# Fitting a nanobody to the helical face of an Xre-like antitoxin domain

This site posed a problem of mixed chemistry. Its helices displayed small alanines and larger aliphatic side chains among acidic and basic residues, so a binder had to cover nonpolar surface without leaving nearby charges stranded. The target was an antitoxin Xre-like helix-turn-helix domain-containing protein from Leisingera sp., possibly a single domain of it.

Target sequence: MTVDEDELRAIMGAVQRLFALWQLTDEQSAVLLGVTEKTWVRFRSGDHDGPIAADIWKRAANLLSIHASLQVLIGKPQCLKWIHRPNSAPMFAGQSALNTMIDGGLPAIERVKEYLQAELAQ

Starting nanobody: QVQLQESGGGLVQAGGSLRLSCTASGRLFRNSLMGWFRQAPGKEREFVATVIGNLELTDYADSVKGRFTISRDNAKNTVYLQMNSLKPEDTAVYYCAAVLNLERPGSGSSWYWGQGTQVTVSS

This is the structural model for those sequences.
């Protein structure tokens, strides 16, 4: 599966900016995106090859959707802090959303996105 | 089903400024991504800037950082590119682009592209 180079650049640039605003380490960023830390550092510098795995694309899209939902639900600046806060909702069970997603990978990222979208619908 | 229309291009002297506008006809989600790309003759299209929603999640190519500013008016479905301190190497056709379906991860690209507007910077 290939994605247009321009589309890849735009999406990955947006993800890079989001991770900077979330103040993630390179290690956290790599795990969330499903890549090695070395690959993440190359992406961060704007140096990446063309095609990427569908899994990485899905992670990127879901993380951007999470941020968009948070901006609507709670606004700035709290939308940037929410992912770090311990959360007692059943799906987080006292973990932060960030750690939930790091531990659970793409399925957990999808669940967090769905959780926030359900909150928007209420 | 969405069309993008750019405007604001033209001829300008080096060091000058231009402001590009891009208006979407059709539905945009509030969390959509809009942005600008450019293509000089004989070169590949390159990324310029993007913005998501009404928020300050923006990204810029290194070559334009500090000189160009992207902004968005969601009420008008319009994105702007303020281009200052223009250089001859900024000469290109500038394309507006938008992703309307951030809510459908895993599908193919859903980018929409405008027809482009010419920016020419003379020395």
């Amino acid at each position: 599966m290939t994605v247009d180079e321009d589309e890849l650049r735009a999406i990955m640039g947006a993800v890079q900016r989001l991770f900077a605003l979330w103040q993630l380490t390179d290690e956290q960023s790599a795990v969330l995106l499903g890549v090695t830390e070395k690959t993440w550092v190359r992406f961060r510098s704007g140096d990446h090859d063309g095609p990427i795995a569908a899994d990485i694309w899905k992670r990127a899209a879901n993380l951007l959707s999470i941020h968009a939902s948070l901006q609507v639900l709670i606004g700035k600046p709290q939308c940037l802090k929410w992912i770090h806060r311990p959360n007692s909702a059943p799906m987080f069970a006292g973990q932060s959303a960030l750690n939930t997603m790091i531990d659970g990978g793409l399925p957990a990222i999808e669940r967090v996105k769905e959780y926030l979208q359900a909150e928007l619908a209420q | 089903q969405v069309q993008l229309q750019e405007s604001g291009g033209g001829l300008v002297q080096a060091g000058g400024s231009l402001r590009l506008s891009c208006t979407a006809s059709g539905r945009l989600f509030r969390n959509s991504l809009m942005g600008w790309f450019r293509q000089a003759p004989g070169k590949e299209r390159e990324f310029v800037a993007t913005v998501i929603g009404n928020l300050e999640l923006t990204d810029y190519a290194d070559s334009v950082k500090g000189r160009f500013t992207i902004s968005r008016d969601n009420a008008k479905n319009t994105v702007y590119l303020q281009m200052n301190s223009l250089k001859p190497e900024d000469t290109a056709v500038y394309y507006c682009a938008a992703v309307l379906n951030l809510e459908r991860p895993g599908s193919g690209s859903s980018w929409y592209w405008g027809q482009g507007t010419q920016v020419t910077v003379s020395s």

All structures and binding effects described here came from prediction, not from laboratory measurement. Numbering runs sequentially along each chain, without an antibody scheme.

In the starting model, binder framework residues F37, R45, F47 and W113 met the target's N-terminal region. CDR2 reached from target R9 to K76, while CDR3 touched target E7, A10, A61 and S65.

## CDR2 and the neighboring loops

In this model, L33I, L55I and T58R together appeared to leave the binder worse at binding the target. Binder L55 had rested against target Q71, while L33 had grazed target A10 and A14, and T58 had grazed target R17. The mutant could not be placed reliably, so its contacts were unknown. An arginine beside target R17 may have been repelled, although the isoleucines could also have been responsible.

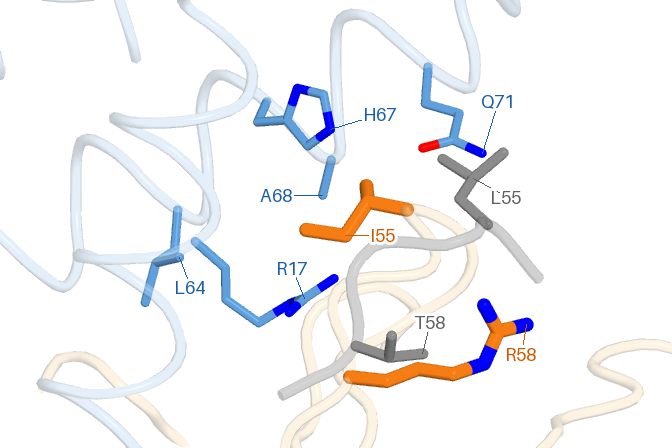
L55I and T58R near target R17 and Q71, with old side chains in gray, new ones in orange and target residues in blue. Here and below, any dashes link polar atoms that lie close in one sampled model; only those that persist from model to model count as bonds in the text.

L57Y with W111R probably impaired binding, according to the prediction. Binder L57 had lain against target R17 and L18, and W111 against target E7 and A10. No dependable pose emerged. Tyrosine may have fitted the leucine's space poorly, and arginine, though complementary to E7, may have been a poor cover for the alanine.

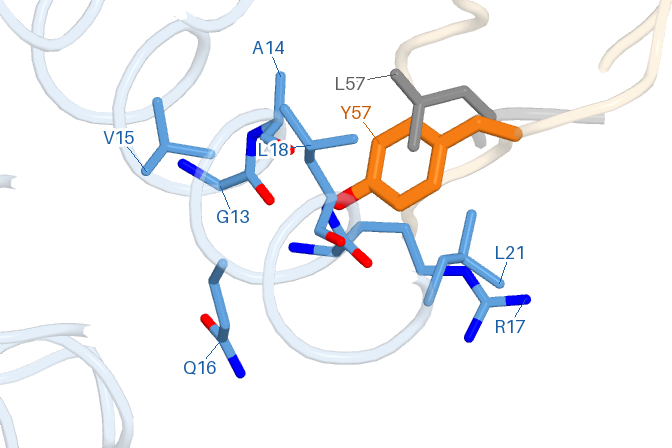
L57Y laid onto the earlier design's pose, near target A14, R17, L18 and L21.

Carrying L102F and S107Q, the binder was predicted to bind worse than the best design so far. In CDR3, L102 had only brushed target A61, and S107 had made no lasting contact. Those sparse contacts did not explain the result, and the mutant's placement was too uncertain to help.

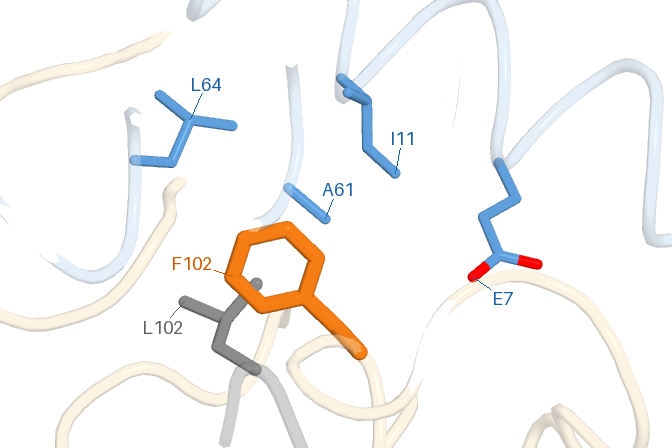
L102F near target E7, I11, A61 and L64.

The combination of I52Y, E103T and S107A appeared to weaken modelled binding. Binder I52 had nestled against target L64, and E103 had hydrogen-bonded to target S65 and Q117. With no reliable pose, crowding by the tyrosine and the shorter reach of threonine both remained possible causes.

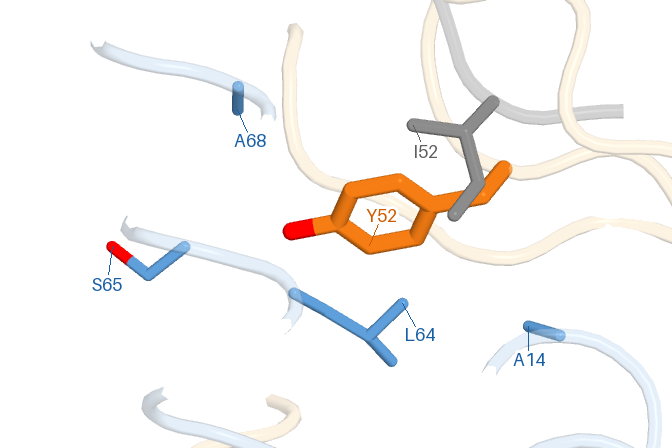
I52Y near target A14, L64, S65 and A68.

L57V with S109N probably lowered the predicted affinity, and the mutant's position was unresolved. Valine may have been too short to reach target R17 and L18 as binder L57 had. Asparagine might also have disturbed the hydrogen bond from binder S109 to target E7.

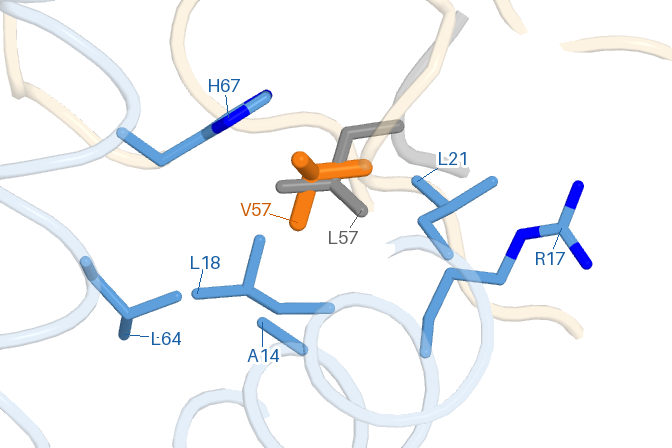
L57V near target A14, R17, L18 and L21.

With N31D and S107T, the binder was expected to bind about as well as the best design so far. Binder N31 had skimmed target A68, whereas D31 settled against target S65, and position 107 still made no steady contact. Elsewhere, the backbone of binder E56 gained a hydrogen bond to target R17. Binder E103 exchanged its hydrogen bond to target S65 for a salt bridge with target K113, so gains and losses may have balanced.

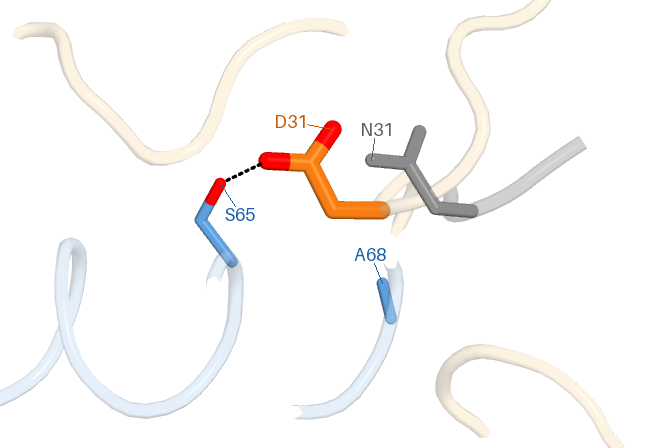
N31D near target S65 and A68.

## The polar contacts and their surroundings

In this model, L55I, T58R and E103R appeared to make the nanobody a poorer binder. The CDR2 replacements again affected residues beside target Q71 and R17. Binder E103 had accepted hydrogen bonds from target S65 and Q117, a role arginine is unsuited to, and the new positive charge may have come near target K113. No trustworthy pose was available to check this.

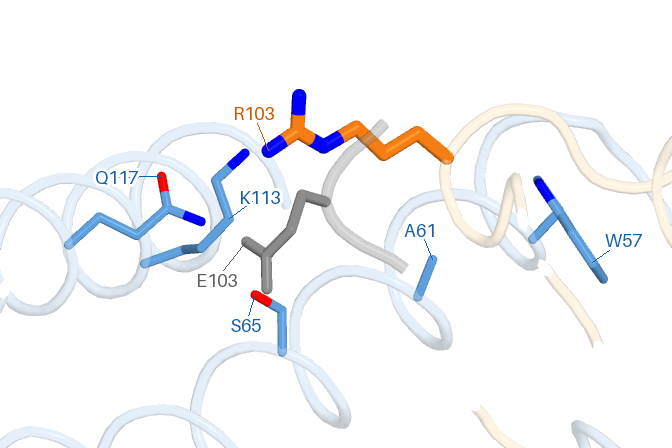
E103R laid onto the earlier design's pose, near target S65, K113 and Q117.

D59Q with P105H probably hurt binding in the prediction. Binder D59 had formed a salt bridge with target R9 and lain against target G13, while P105 had covered target A61. The new arrangement was uncertain, but neutral glutamine could not have kept the charge pairing, and histidine would have removed proline's constraint on the loop.

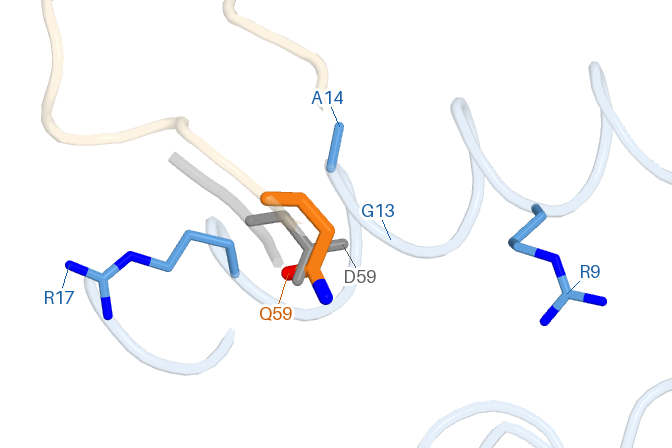
D59Q near target R9, G13 and R17.

Carrying N31W, E103N and G106W, the binder fell below the best design so far in predicted binding and had no settled pose. Binder N31 had only grazed target A68, and G106 had lacked a steady contact. The tryptophans may have been hard to accommodate, or the shorter asparagine may have missed E103's partners, target S65 and Q117.

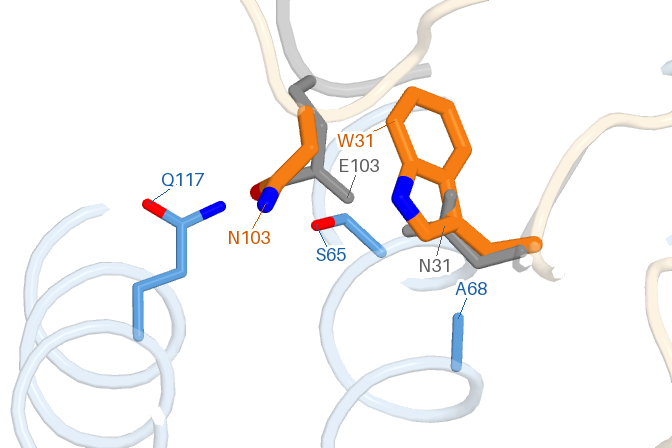
E103N and N31W laid onto the earlier design's pose, near target S65, A68 and Q117.

## The aliphatic contacts

L33A and L57A appeared to leave the modelled binder worse at holding the target, again without a credible pose. Cutting the leucines back to methyl groups would have withdrawn nonpolar surface near target A10, A14, R17 and L18. Tyrosine, valine and alanine at binder position 57 had now all accompanied a decline. That suggested leucine's size and shape suited the spot, although each had come with another replacement.

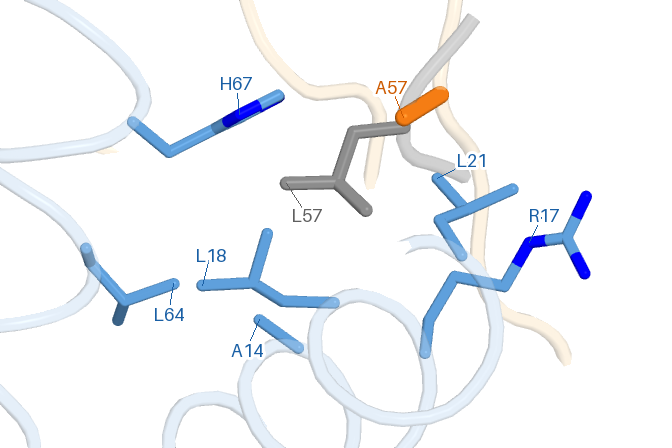
L57A laid onto the earlier design's pose, near target A14, R17, L18 and L21.

V99L with L102A probably improved binding by a large margin in the prediction, and this mutant became the best design so far. Binder V99 had made no steady contact, but the longer L99 reached target I11. Binder L102 had brushed target A61, whereas A102 lightly touched target K58.

The whole pose shifted. Binder L33 closed onto target A14, F37 met target A10, and R45 gained a salt bridge with target E7, while E103 lost its hydrogen bond to target S65. Adding reach at 99 and removing bulk at 102 may have let the surfaces seat more closely, though neither replacement was tried alone.

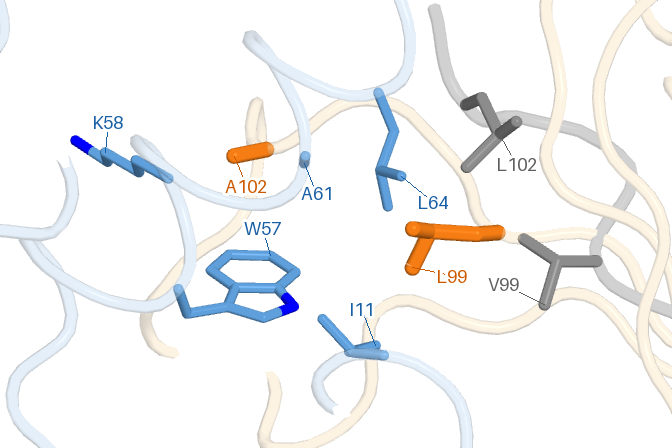
V99L and L102A near target I11, K58 and A61.

## The rim of the site

Carrying E56D and G108Y as well, the binder was predicted to bind better than the best design so far, and both replacements were kept. In the shifted pose, binder E56 had only skimmed target Q71. The shorter D56 hydrogen-bonded to target H67 and lay against target K76. Binder G108 had grazed target T2 and V3, but Y108 spread over target M1, A54, W57 and K58, where an aromatic ring could cover nonpolar surface that glycine could not. Binder R30 also met target V72, and the backbone of S109 hydrogen-bonded to target W57. Either replacement could have driven the gain.

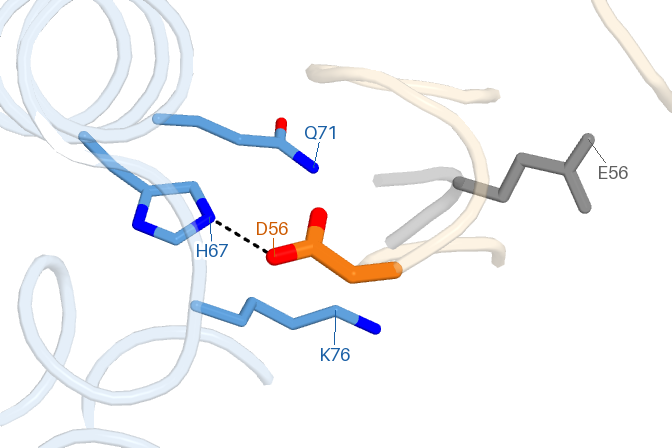
E56D near target H67, Q71 and K76.

In this model, T58I and N101Q appeared to leave the binder no better or worse, and they were not kept. Binder position 58 held its hydrogen bond to target R17, as suited a bond made through the backbone. Binder N101 had hydrogen-bonded to target S65, whereas Q101 simply rested against it, suggesting that this bond contributed little.

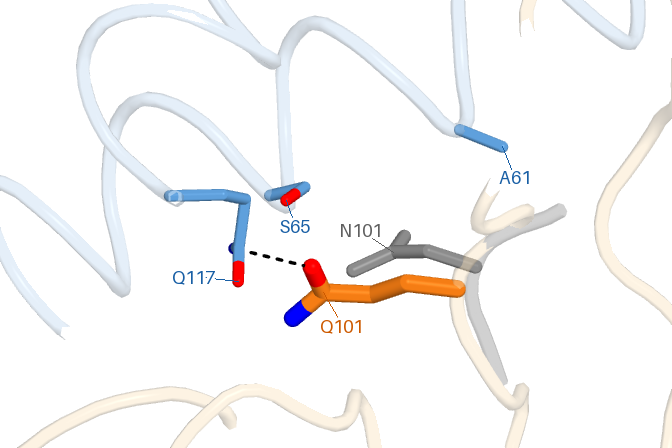
N101Q near target A61, S65 and Q117.

N31Q, A102D and Y108F probably made no difference to predicted binding and were also set aside. Binder Q31 leaned on target L120, one of the residues N31 had brushed. A102's backbone hydrogen bond to target K113 was gone in D102, which had no steady partner. F108 still covered target M1, A54 and K58, though no longer W57, hinting that the ring mattered more than the hydroxyl.

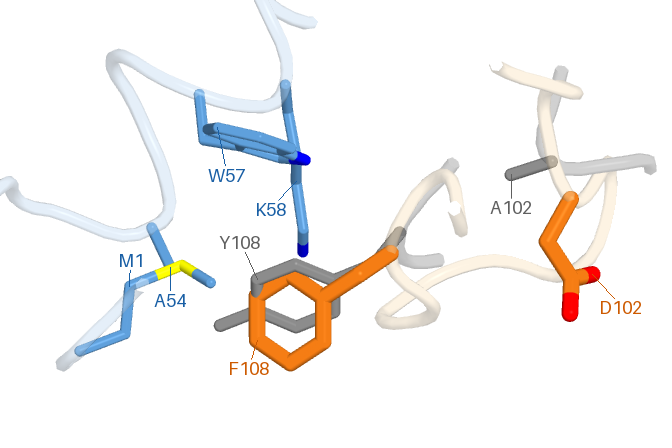
Y108F and A102D near target M1, A54, W57 and K58.

## Contacts around target R9, K76 and W57

With D59I, A102S and S109L, the binder was expected to bind far worse than the best design so far. Binder D59 had paired with target R9 and lain against target R17, while the backbones of A102 and S109 had hydrogen-bonded to target K113 and W57, respectively. No reliable pose was found. Like glutamine earlier, isoleucine removed the charge facing R9, a plausible cause, although the CDR3 replacements may also have distorted their loop.

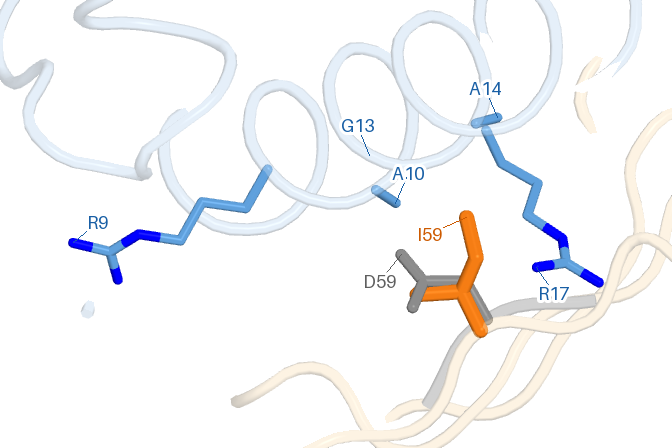
D59I near target R9, G13 and R17.

D56F and N101T appeared to leave the binder worse at binding the modelled target. Binder F56 lay against target Q71, K76 and C79 but could not make D56's hydrogen bond to target H67. T101 gave up N101's hydrogen bond to target S65 and only skimmed that area. Because Q101 had lost the same bond without evident cost, removing the acid beside K76 seemed the likelier cause, though threonine's looser fit could have contributed.

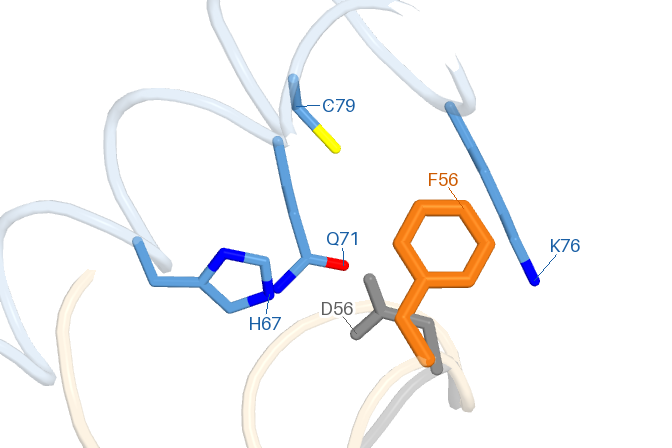
D56F near target H67, Q71, K76 and C79.

N101Q, G106R and W111F probably improved binding, by the prediction, and were carried forward. Binder Q101 traded the hydrogen bond to target S65 for glancing contacts with target S65 and K113. G106's backbone had hydrogen-bonded to target K58 and E110, whereas R106 had no steady partner. The smaller F111 stayed against target E7 and W57 but left target A10. Elsewhere, binder N31 settled on target A68 and W113 hydrogen-bonded to target E7, while R45 lost its salt bridge to E7. With so many losses, the contacts did not readily explain the gain.

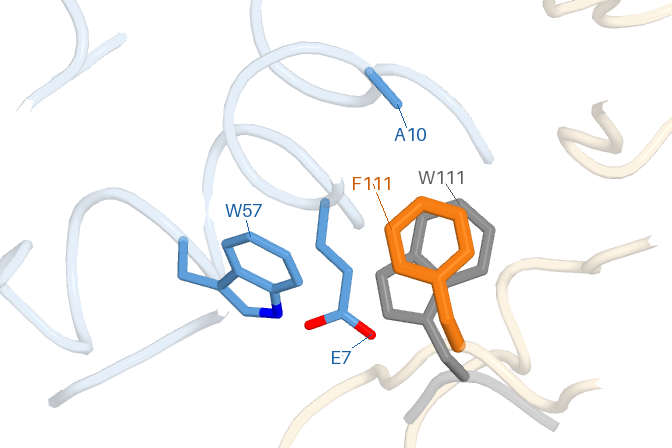
W111F near target E7, A10 and W57.

## What the target wants from a binder

The best design overall carried E56D, V99L, N101Q, L102A, G106R, Y108 in place of G108, and W111F. It was predicted to bind far better than the start, with a confidently modelled interface.

Final sequence: QVQLQESGGGLVQAGGSLRLSCTASGRLFRNSLMGWFRQAPGKEREFVATVIGNLDLTDYADSVKGRFTISRDNAKNTVYLQMNSLKPEDTAVYYCAALLQAERPRSYSSFYWGQGTQVTVSS

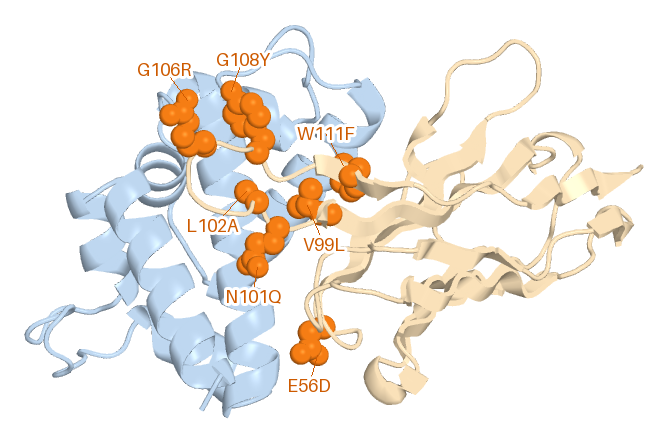
The whole final complex, with the target in pale blue, the binder in pale orange and side chains that differ from the start as orange spheres.

The predictions favored an aliphatic center, with binder L33 on target A14, I52 on target L64 and A68, L57 among target A14, R17, L18 and L21, and L99 on target I11, accompanied by a small A102. Aromatic rings flanked it: binder F37 and F47 around target A10, F111 and W113 at target E7, and Y108 over target M1, A54 and K58.

They also favored complementary charges at the edges, pairing binder D59 with target R9, D56 with target K76, and R45 with target D4 and D6. Binder N54, T58, Y60 and S109 added backbone hydrogen bonds, and positions 31, 58 and 101 tolerated some substitutions.

The predictions argued against resizing binder L57, removing the acid at 56, 59 or 103, enlarging S109, or pairing L55I with T58R. Because replacements always came in groups, these preferences remained inferences about individual positions.